# Tuning a helical minibinder against a single-stranded DNA-binding protein

Target, a single-stranded DNA-binding protein from Halanaerobiales (possibly one domain of it): MLNHIVLIGRLVRDPELRYISNGTAVSNFTLAVERNYTNQQGERDVDFIRIVTWRKLAETCAHHLGKGRLVAVEGSLQISSSEKDGRTYTNPQVIANEVRFLDWPNDNNRDNRSTNNTNATNNNNNDSGNDTTDNFDIDDNFDVPF

Starting minibinder, 72 residues: SPGGEDEAYRARRRRMLRVWIRSNSRNIERKAQKLREFIEEGNYDPAAMAAEDLAWSINLLEDLEEDLAALQ

Predicted structure:
């Protein structure tokens, strides 16, 4: 079974960071991904894609990313369902495994935009994998509460 | 901040936001039409989903227009 998505685009808004009831961090942002072709009016259509990050990756993204930042996201497609007033709603999302910050210092401005050059990844190589020993599981609420 | 570099950045961001706003506005029109069609057909469960999808795009438009206004 294969489920793998790679995207490059810009954040529409600052990431939102929340903690669920067991203390696990979750962060959301929307990525604007322009299509590589133009329509009959000479304009590009844009796909606005919700990105979900968990645990250390969520904190890294929320602390270091902001609107307009260019990133590469690697992850998987997840279509979550929720119910409201007896109705089922589906929310396609990309669950990020890795987020790479692609804005270079001073591409647009040479100020301290890139004081953090960290590529963020959900595998948490910086912590020698101890993040995977977290016993907090998201199995009872996979939908982002936004 | 230096006026020339900041203005070049702001101008680039304004152009990008205008592209995003126009694209999202076309999405809103398509989603509004889909909602109307479901309602006319009596397909109320799909219509409720279409309404939530439309609302999401409208909220996004508000965010984009606020950002563009702040750069003008």
């Amino acid at each position: 079974m294969l489920n793998h998505i790679v995207l490059i685009g810009r954040l529409v808004r600052d990431p939102e960071l929340r903690y669920i009831s067991n203390g696990t961090a979750v962060s959301n942002f929307t990525l604007a991904v322009e299509r590589n072709y133009t329509n009959q009016q000479g304009e590009r259509d844009v796909d606005f894609i919700r990105i979900v990050t968990w645990r250390k990756l969520a904190e890294t993204c929320a602390h270091h990313l902001g609107k307009g930042r260019l990133v590469a996201v690697e992850g998987s497609l997840q279509i979550s369902s929720s119910e409201k007033d007896g109705r089922t709603y589906t929310n396609p999302q990309v669950i990020a495994n890795e987020v790479r910050f692609l804005d270079w210092p001073n591409d647009n401005n040479r100020d301290n935009r890139s004081t953090n050059n960290t590529n963020a990844t959900n595998n948490n190589n910086n912590d020698s994998g101890n993040d995977t020993t977290d016993n907090f599981d998201i199995d009872d609420n996979f939908d982002v509460p936004f | 901040s230096p006026g020339g570099e900041d203005e070049a950045y702001r101008a680039r961001r304004r152009r990008m936001l205008r592209v995003w706003i126009r694209s999202n506005s076309r999405n809103i029109e398509r989603k509004a039409q889909k909602l109307r069609e479901f309602i006319e057909e009596g397909n109320y469960d799909p219509a409720a989903m279409a309404a939530e999808d439309l609302a999401w795009s409208i909220n996004l438009l508000e965010d984009l227009e606020e950002d563009l206004a702040a750069l003008q």

The binder's two helices lay across a site formed by the target's strands and loops. Target Val12, Ala32, Val46 and Phe48 made up a hydrophobic patch, which met binder Trp20, Trp56 and Leu60. Around it were the target's acidic Glu34, Glu43 and Asp45 and basic Arg10, Arg13 and Lys67, with Arg87 and Tyr89 farther along.

All structures and outcomes described here were computed, and none was measured. Each variant carried mutations in the binder and was compared with the template, the best design up to that point.

## 1. R12S+R26Y

Both mutations replaced arginines in helix 1. Binder Arg12 only grazed target Asp107 and Asn108, while Arg26 formed salt bridges with target Glu43 and Asp45 and a hydrogen bond to the Arg44 backbone.

The variant ranked worse. Neither new residue kept a steady contact, and the binder shifted. Tyrosine offers the acidic pair no countercharge, which may have contributed, though the two mutations were not separated.

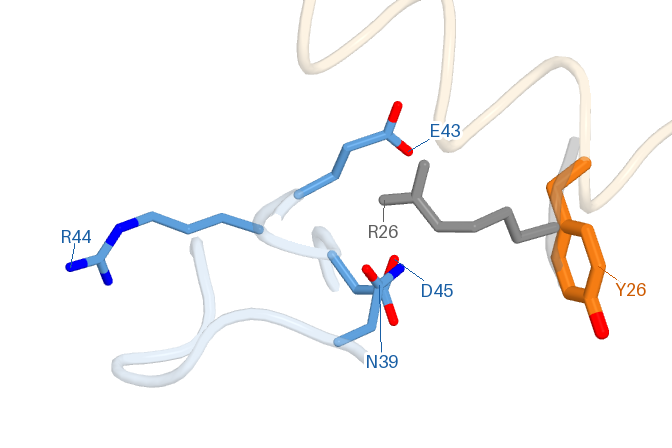
R26Y near target Glu43, Arg44 and Asp45, with the old side chain in gray, the new one in orange and target residues in blue. These views use one predicted model apiece and draw its polar contacts as dashes; the text follows the consensus of the predictions, so the two can differ.

## 2. W20M+D63Y

Binder Trp20 in helix 1 lay against target Arg10, Val12, Ala32, Val46 and Phe48 and donated a hydrogen bond to Glu34. Binder Asp63 in helix 2 formed a salt bridge with target Arg13.

The result was a predicted loss, and the model could not place the binder reliably. Methionine has neither the broad ring of tryptophan nor its NH donor, making W20M a plausible cause.

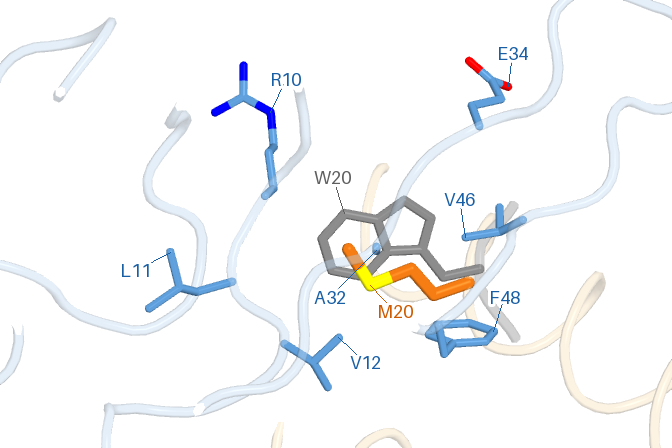
W20M among target Arg10, Val12, Ala32, Glu34, Val46 and Phe48.

## 3. R12Y+L60F

This variant put aromatic rings at binder Arg12, on the fringe of the interface, and at Leu60 in helix 2, which rested on target Val12 and Phe48.

It ranked far worse, with no dependable binding position. A rigid phenyl ring may not fit the space that leucine occupied, although R12Y could share the blame.

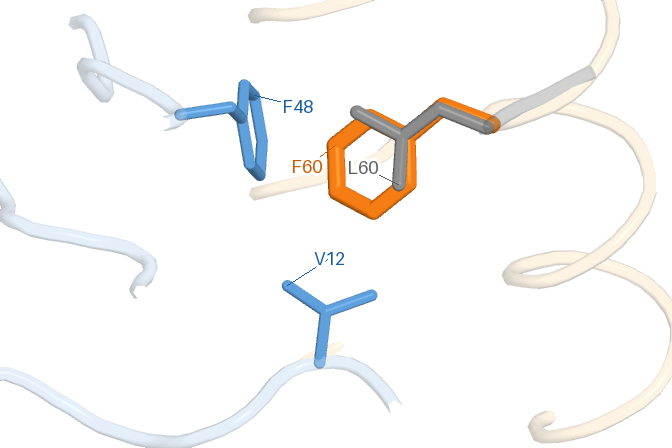
L60F beside target Val12 and Phe48, with the variant laid onto the template's pose.

## 4. V19N+Q33E

In helix 1, binder Val19 brushed target Glu34, Arg44 and Val46, and Gln33 had no steady partner.

The pair was expected to reduce affinity, and the modelled placement was uncertain. Such light contacts do not explain the loss, though asparagine's low helix propensity might play a part.

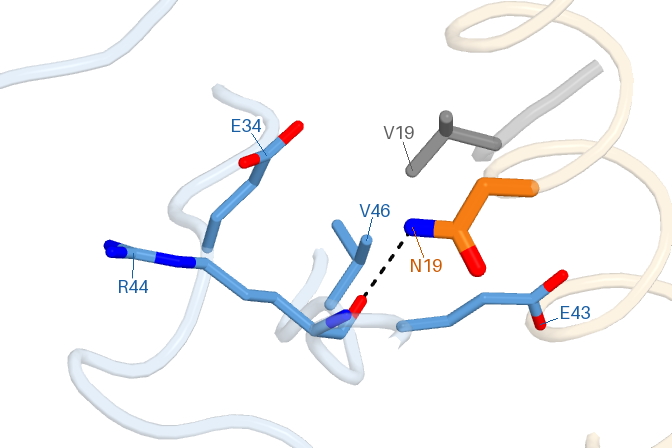
V19N near target Glu34, Glu43, Arg44 and Val46.

## 5. R26K+L60Y

Lysine kept the charge of binder Arg26, the partner of target Glu43 and Asp45. Tyrosine replaced Leu60 over target Val12 and Phe48.

This was a much poorer predicted binder, for which no reliable complex emerged. R26K is the milder change chemically, so suspicion falls on pushing a large ring and a hydroxyl into the hydrophobic patch.

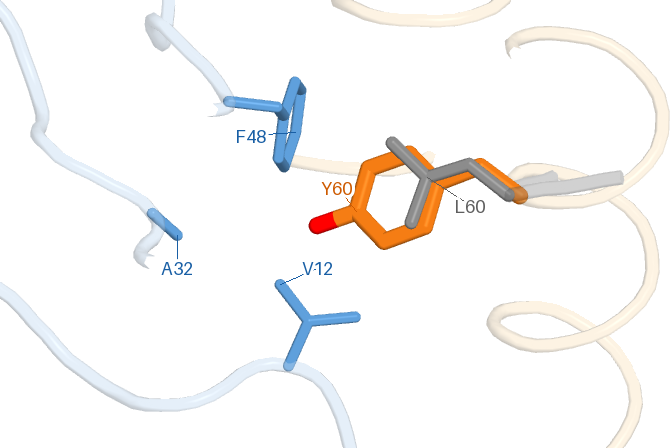
L60Y near target Val12, Ala32 and Phe48, with the variant laid onto the template's pose.

## 6. S1K+L64F

Binder Ser1, at the N-terminus, made no lasting contact, and Leu64 in helix 2 just reached target Val12.

The ranking was essentially unchanged. Lys1 stayed free, while Phe64 settled on target Val12 and Phe48. However, binder Leu60 lost contact with Val12, and Trp20 lost its hydrogen bond to target Glu34. The ring seems to have traded existing interactions for new ones.

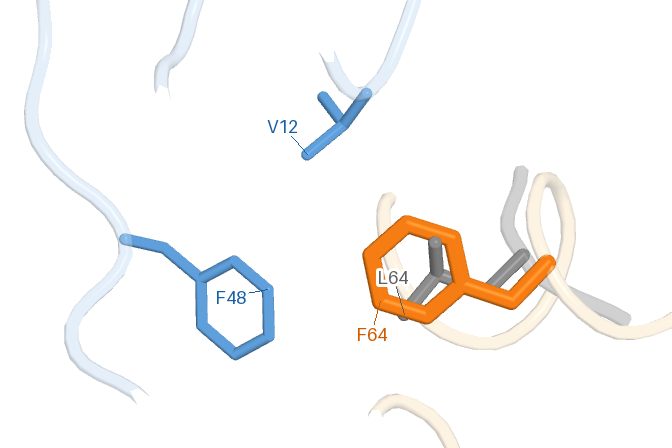
L64F beside target Val12 and Phe48.

## 7. D63P+D67T

These mutations removed two salt bridges from helix 2, between binder Asp63 and target Arg13 and between binder Asp67 and target Lys67.

Predicted affinity stayed about level. Pro63 lay against target Val12 and Arg13, Thr67 hardly reached Lys67, and the binder moved, drawing its Trp20 off target Val12 and Phe48. The salt bridges appeared replaceable, perhaps because water competes well for exposed charges.

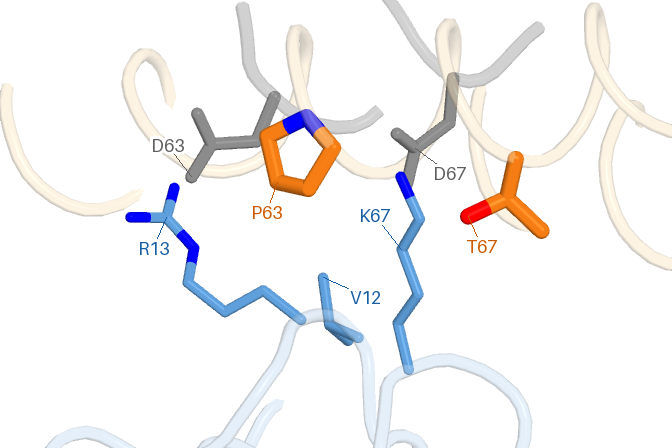
D63P+D67T near target Val12, Arg13 and Lys67.

## 8. E5A+Y9K

Near the start of helix 1, binder Glu5 skimmed target Asn108, and Tyr9 rested against it.

There was neither a predicted gain nor a loss. Ala5 had no steady contact, and Lys9 only brushed target Asn106 and Asp107. That polar stretch is probably flexible and may offer little to grip.

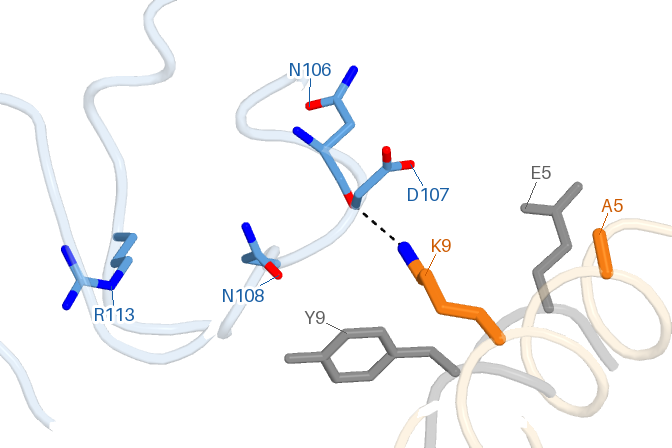
Y9K+E5A near target Asn106, Asp107, Asn108 and Arg113.

## 9. N24L+D63Y

Binder Asn24 in helix 1 held a polar amide against target Phe48, and Asp63 paired with target Arg13.

The variant ranked better and became the template, carrying both mutations forward. Leu24 lay on Phe48, Tyr63 lay against Arg13, and binder Leu64 now engaged target Val12 and Phe48. Leucine likely suits an aromatic surface better than an amide does, and tyrosine can stack against arginine, but the credit cannot be divided. Since D63Y also appeared in variant 2, the loss there pointed more firmly to W20M.

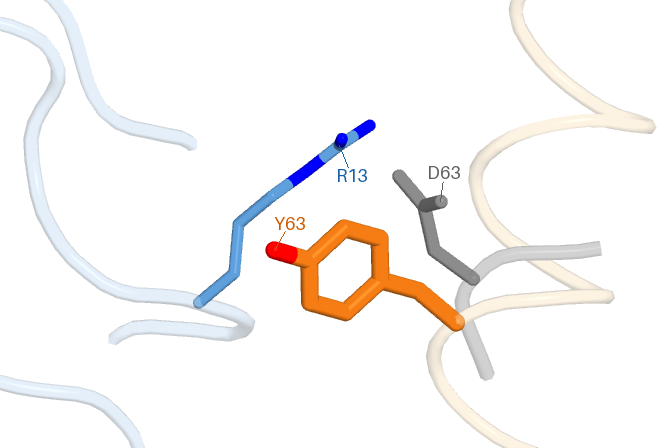
D63Y beside target Arg13.

## 10. Y9Q+R26H

In the new template, binder Tyr9 barely reached target Asn106, while Arg26 still bridged target Glu43 and Asp45.

This variant ranked about even. Neither new residue held a contact, and the binder shifted, bringing its Lys34 onto target Tyr89 and its Glu37 and Phe38 to target Arg87. Those contacts may have offset the ones lost, so Arg26 was not indispensable in every pose.

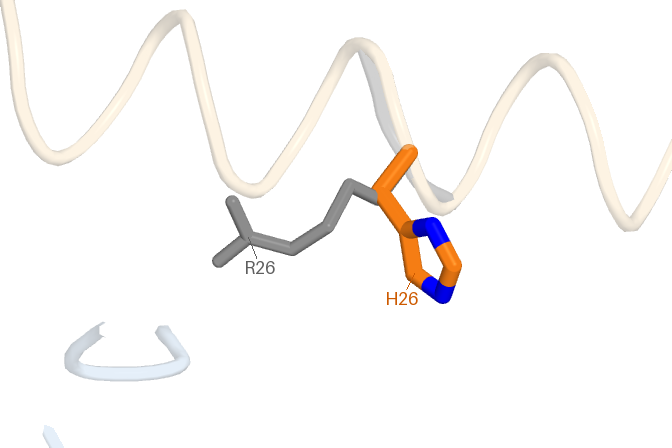
R26H, with the template laid onto the variant's pose and no target residue close enough to be drawn.

## 11. D6G+A48M

Binder Asp6 in helix 1 had no steady partner, and Ala48 in helix 2 touched target Arg87.

The prediction hardly moved. Gly6 remained out of contact, and Met48 simply took over the contact with Arg87. The longer side chain apparently found nothing more to bury.

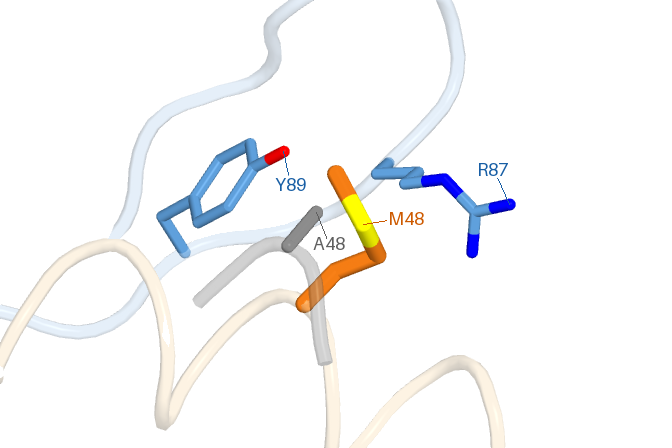
A48M near target Arg87 and Tyr89.

## 12. R26E+L60F

Glutamate reversed the charge of binder Arg26, opposite target Glu43 and Asp45. Phenylalanine replaced Leu60, which now touched target Thr30 as well as Val12 and Phe48.

A large predicted loss followed, and the binder's position could not be trusted. Glu26 would be expected to repel the acidic pair. In addition, every variant with a ring at position 60 had ranked far worse, whatever the accompanying mutation, which suggests a tight size limit there.

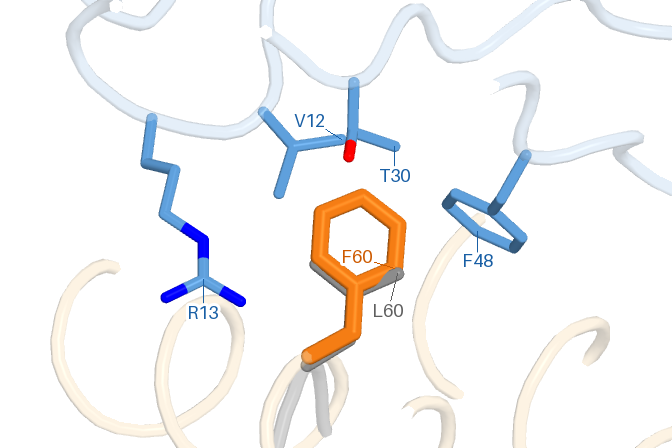
L60F among target Val12, Arg13, Thr30 and Phe48, with the variant laid onto the template's pose.

## 13. N43V

Binder Asn43 sat in the loop between the helices and made no steady contact with the target.

This single mutation was expected to enhance affinity greatly, and it joined the template. Val43 nestled against target Lys84 and Arg87, probably using the hydrocarbon stems of those long side chains. The binder also shifted: its Phe38 met target Arg87 and Tyr89 and its Lys34 met Tyr89, while its Asp45, Ala48 and Glu52 gave up contacts with those two residues. Variant 10 had moved similarly without a predicted gain, so the valine's own packing may have made the difference.

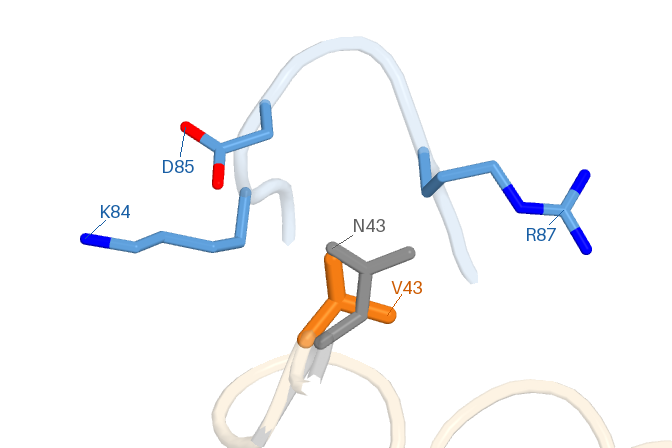
N43V near target Lys84, Asp85 and Arg87, with the earlier binder laid onto the variant's pose.

## 14. D53N

Binder Asp53 in helix 2 formed a salt bridge with target Arg50, hydrogen-bonded to Tyr89 and lay against Tyr89 and Asn91.

Its neutral counterpart gave a poorer predicted binder. Asn53 hydrogen-bonded to Arg50 and Tyr89, but the salt bridge was gone, and both it and binder Met49 lost touch with target Asn91. Because the two side chains are nearly the same shape, the negative charge is probably what mattered.

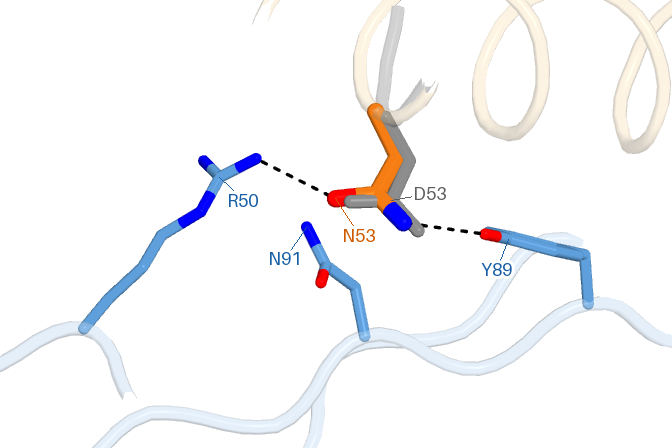
D53N among target Arg50, Tyr89 and Asn91.

## 15. G3S+K34I

Binder Gly3, near the N-terminus, had no steady contact. Lys34 in helix 1 leaned on target Tyr89.

The pair brought a predicted gain, and both mutations entered the template. Ser3 stayed clear of the target, while Ile34 kept the contact with Tyr89. Isoleucine may cover the ring better than a flexible, charged lysine, making K34I the likelier contributor, though it was not tried alone.

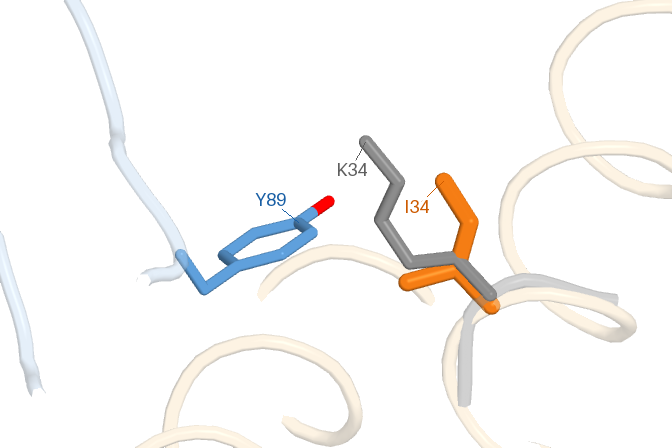
K34I beside target Tyr89.

## 16. L24F+E52L

Binder Leu24 sat on target Phe48, and Glu52 in helix 2 no longer had a steady partner.

The variant ranked far worse. Phe24 still touched Phe48, and Leu52 found no contact. Along helix 1, Trp20 lost its hydrogen bond to target Glu34, Ser23 left target Asp45, and Arg26 lost its salt bridge to target Glu43. The larger ring may have wedged the helix out of place, although an effect of E52L cannot be excluded.

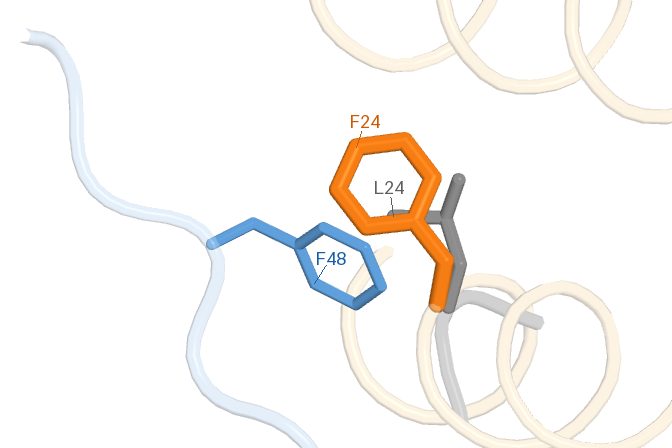
L24F beside target Phe48.

## 17. M16W+R22L

In helix 1, binder Met16 lightly touched target Arg10 and Glu34, and Arg22 formed a salt bridge with target Glu43.

Together the mutations were expected to reduce affinity sharply. Trp16 lay against Arg10, but Leu22 had no partner. In helix 2, Trp56, Leu60 and Leu64 lost contact with target Phe48, Thr30 and Val12, respectively. Either the added bulk or the missing salt bridge could have unsettled this central packing.

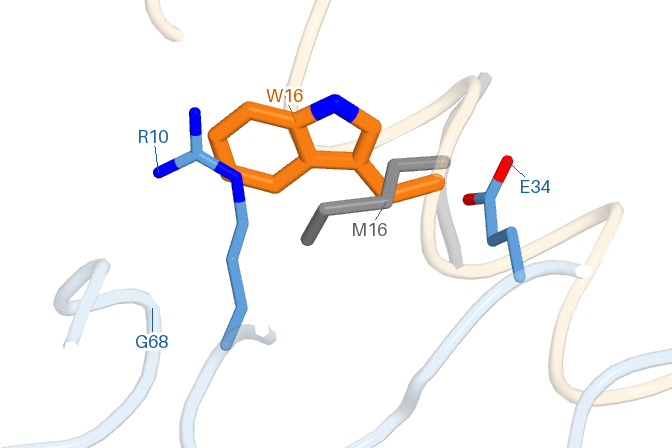
M16W near target Arg10, Glu34 and Gly68, with the template laid onto the variant's pose.

## 18. K31F+W56Y

Binder Lys31 in helix 1 grazed target Tyr89, while Trp56 in helix 2 spanned target Thr30, Phe48 and Arg50.

This variant ranked worse. Phe31 came no more firmly onto Tyr89. Tyr56 hydrogen-bonded to Thr30 and stayed against Arg50, but no longer reached Phe48. The new hydrogen bond probably did not repay the lost hydrophobic coverage.

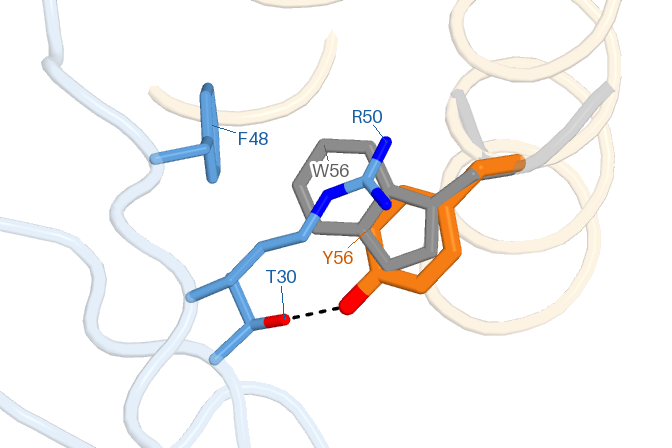
W56Y among target Thr30, Phe48 and Arg50.

## The resulting design

The best design was variant 15, which carried G3S+N24L+K34I+N43V+D63Y. It ranked far better than the starting design, and its interface was predicted with confidence.

Final sequence: SPSGEDEAYRARRRRMLRVWIRSLSRNIERKAQILREFIEEGVYDPAAMAAEDLAWSINLLEYLEEDLAALQ

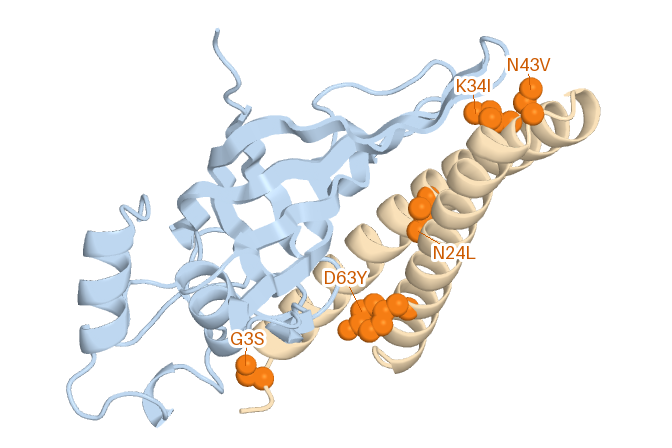
The whole final complex, with the target in pale blue, the binder in pale orange and side chains that differ from the start as orange spheres.

## What this target wants from a binder

The predictions favor close, well-sized hydrophobic packing around target Val12 and Phe48. That means tryptophan at binder positions 20 and 56, the first also donating a hydrogen bond to target Glu34, and leucine at 24 and 60. Tyrosine at 63 suits the edge of this patch, against target Arg13.

They also favor nonpolar contact around target Lys84, Arg87 and Tyr89. Binder Val43 has the clearest support, with Ile34, Phe38 and Met49 completing that surface.

Among charges, the best case is for aspartate at binder position 53, facing target Arg50. Arginines at 22 and 26 complement the target's acidic Glu43 and Asp45, though the evidence for them is less direct. The salt bridges from binder positions 63 and 67 appeared replaceable, and the N-terminal residues seemed to matter little.

The predictions argue against rings at position 60, smaller residues in place of either tryptophan, and neutralizing Asp53. More tentatively, they discourage extra bulk at 16 or 24 and a negative charge at 26. Most of these lessons come from paired mutations, so they are less certain than those from N43V and D53N.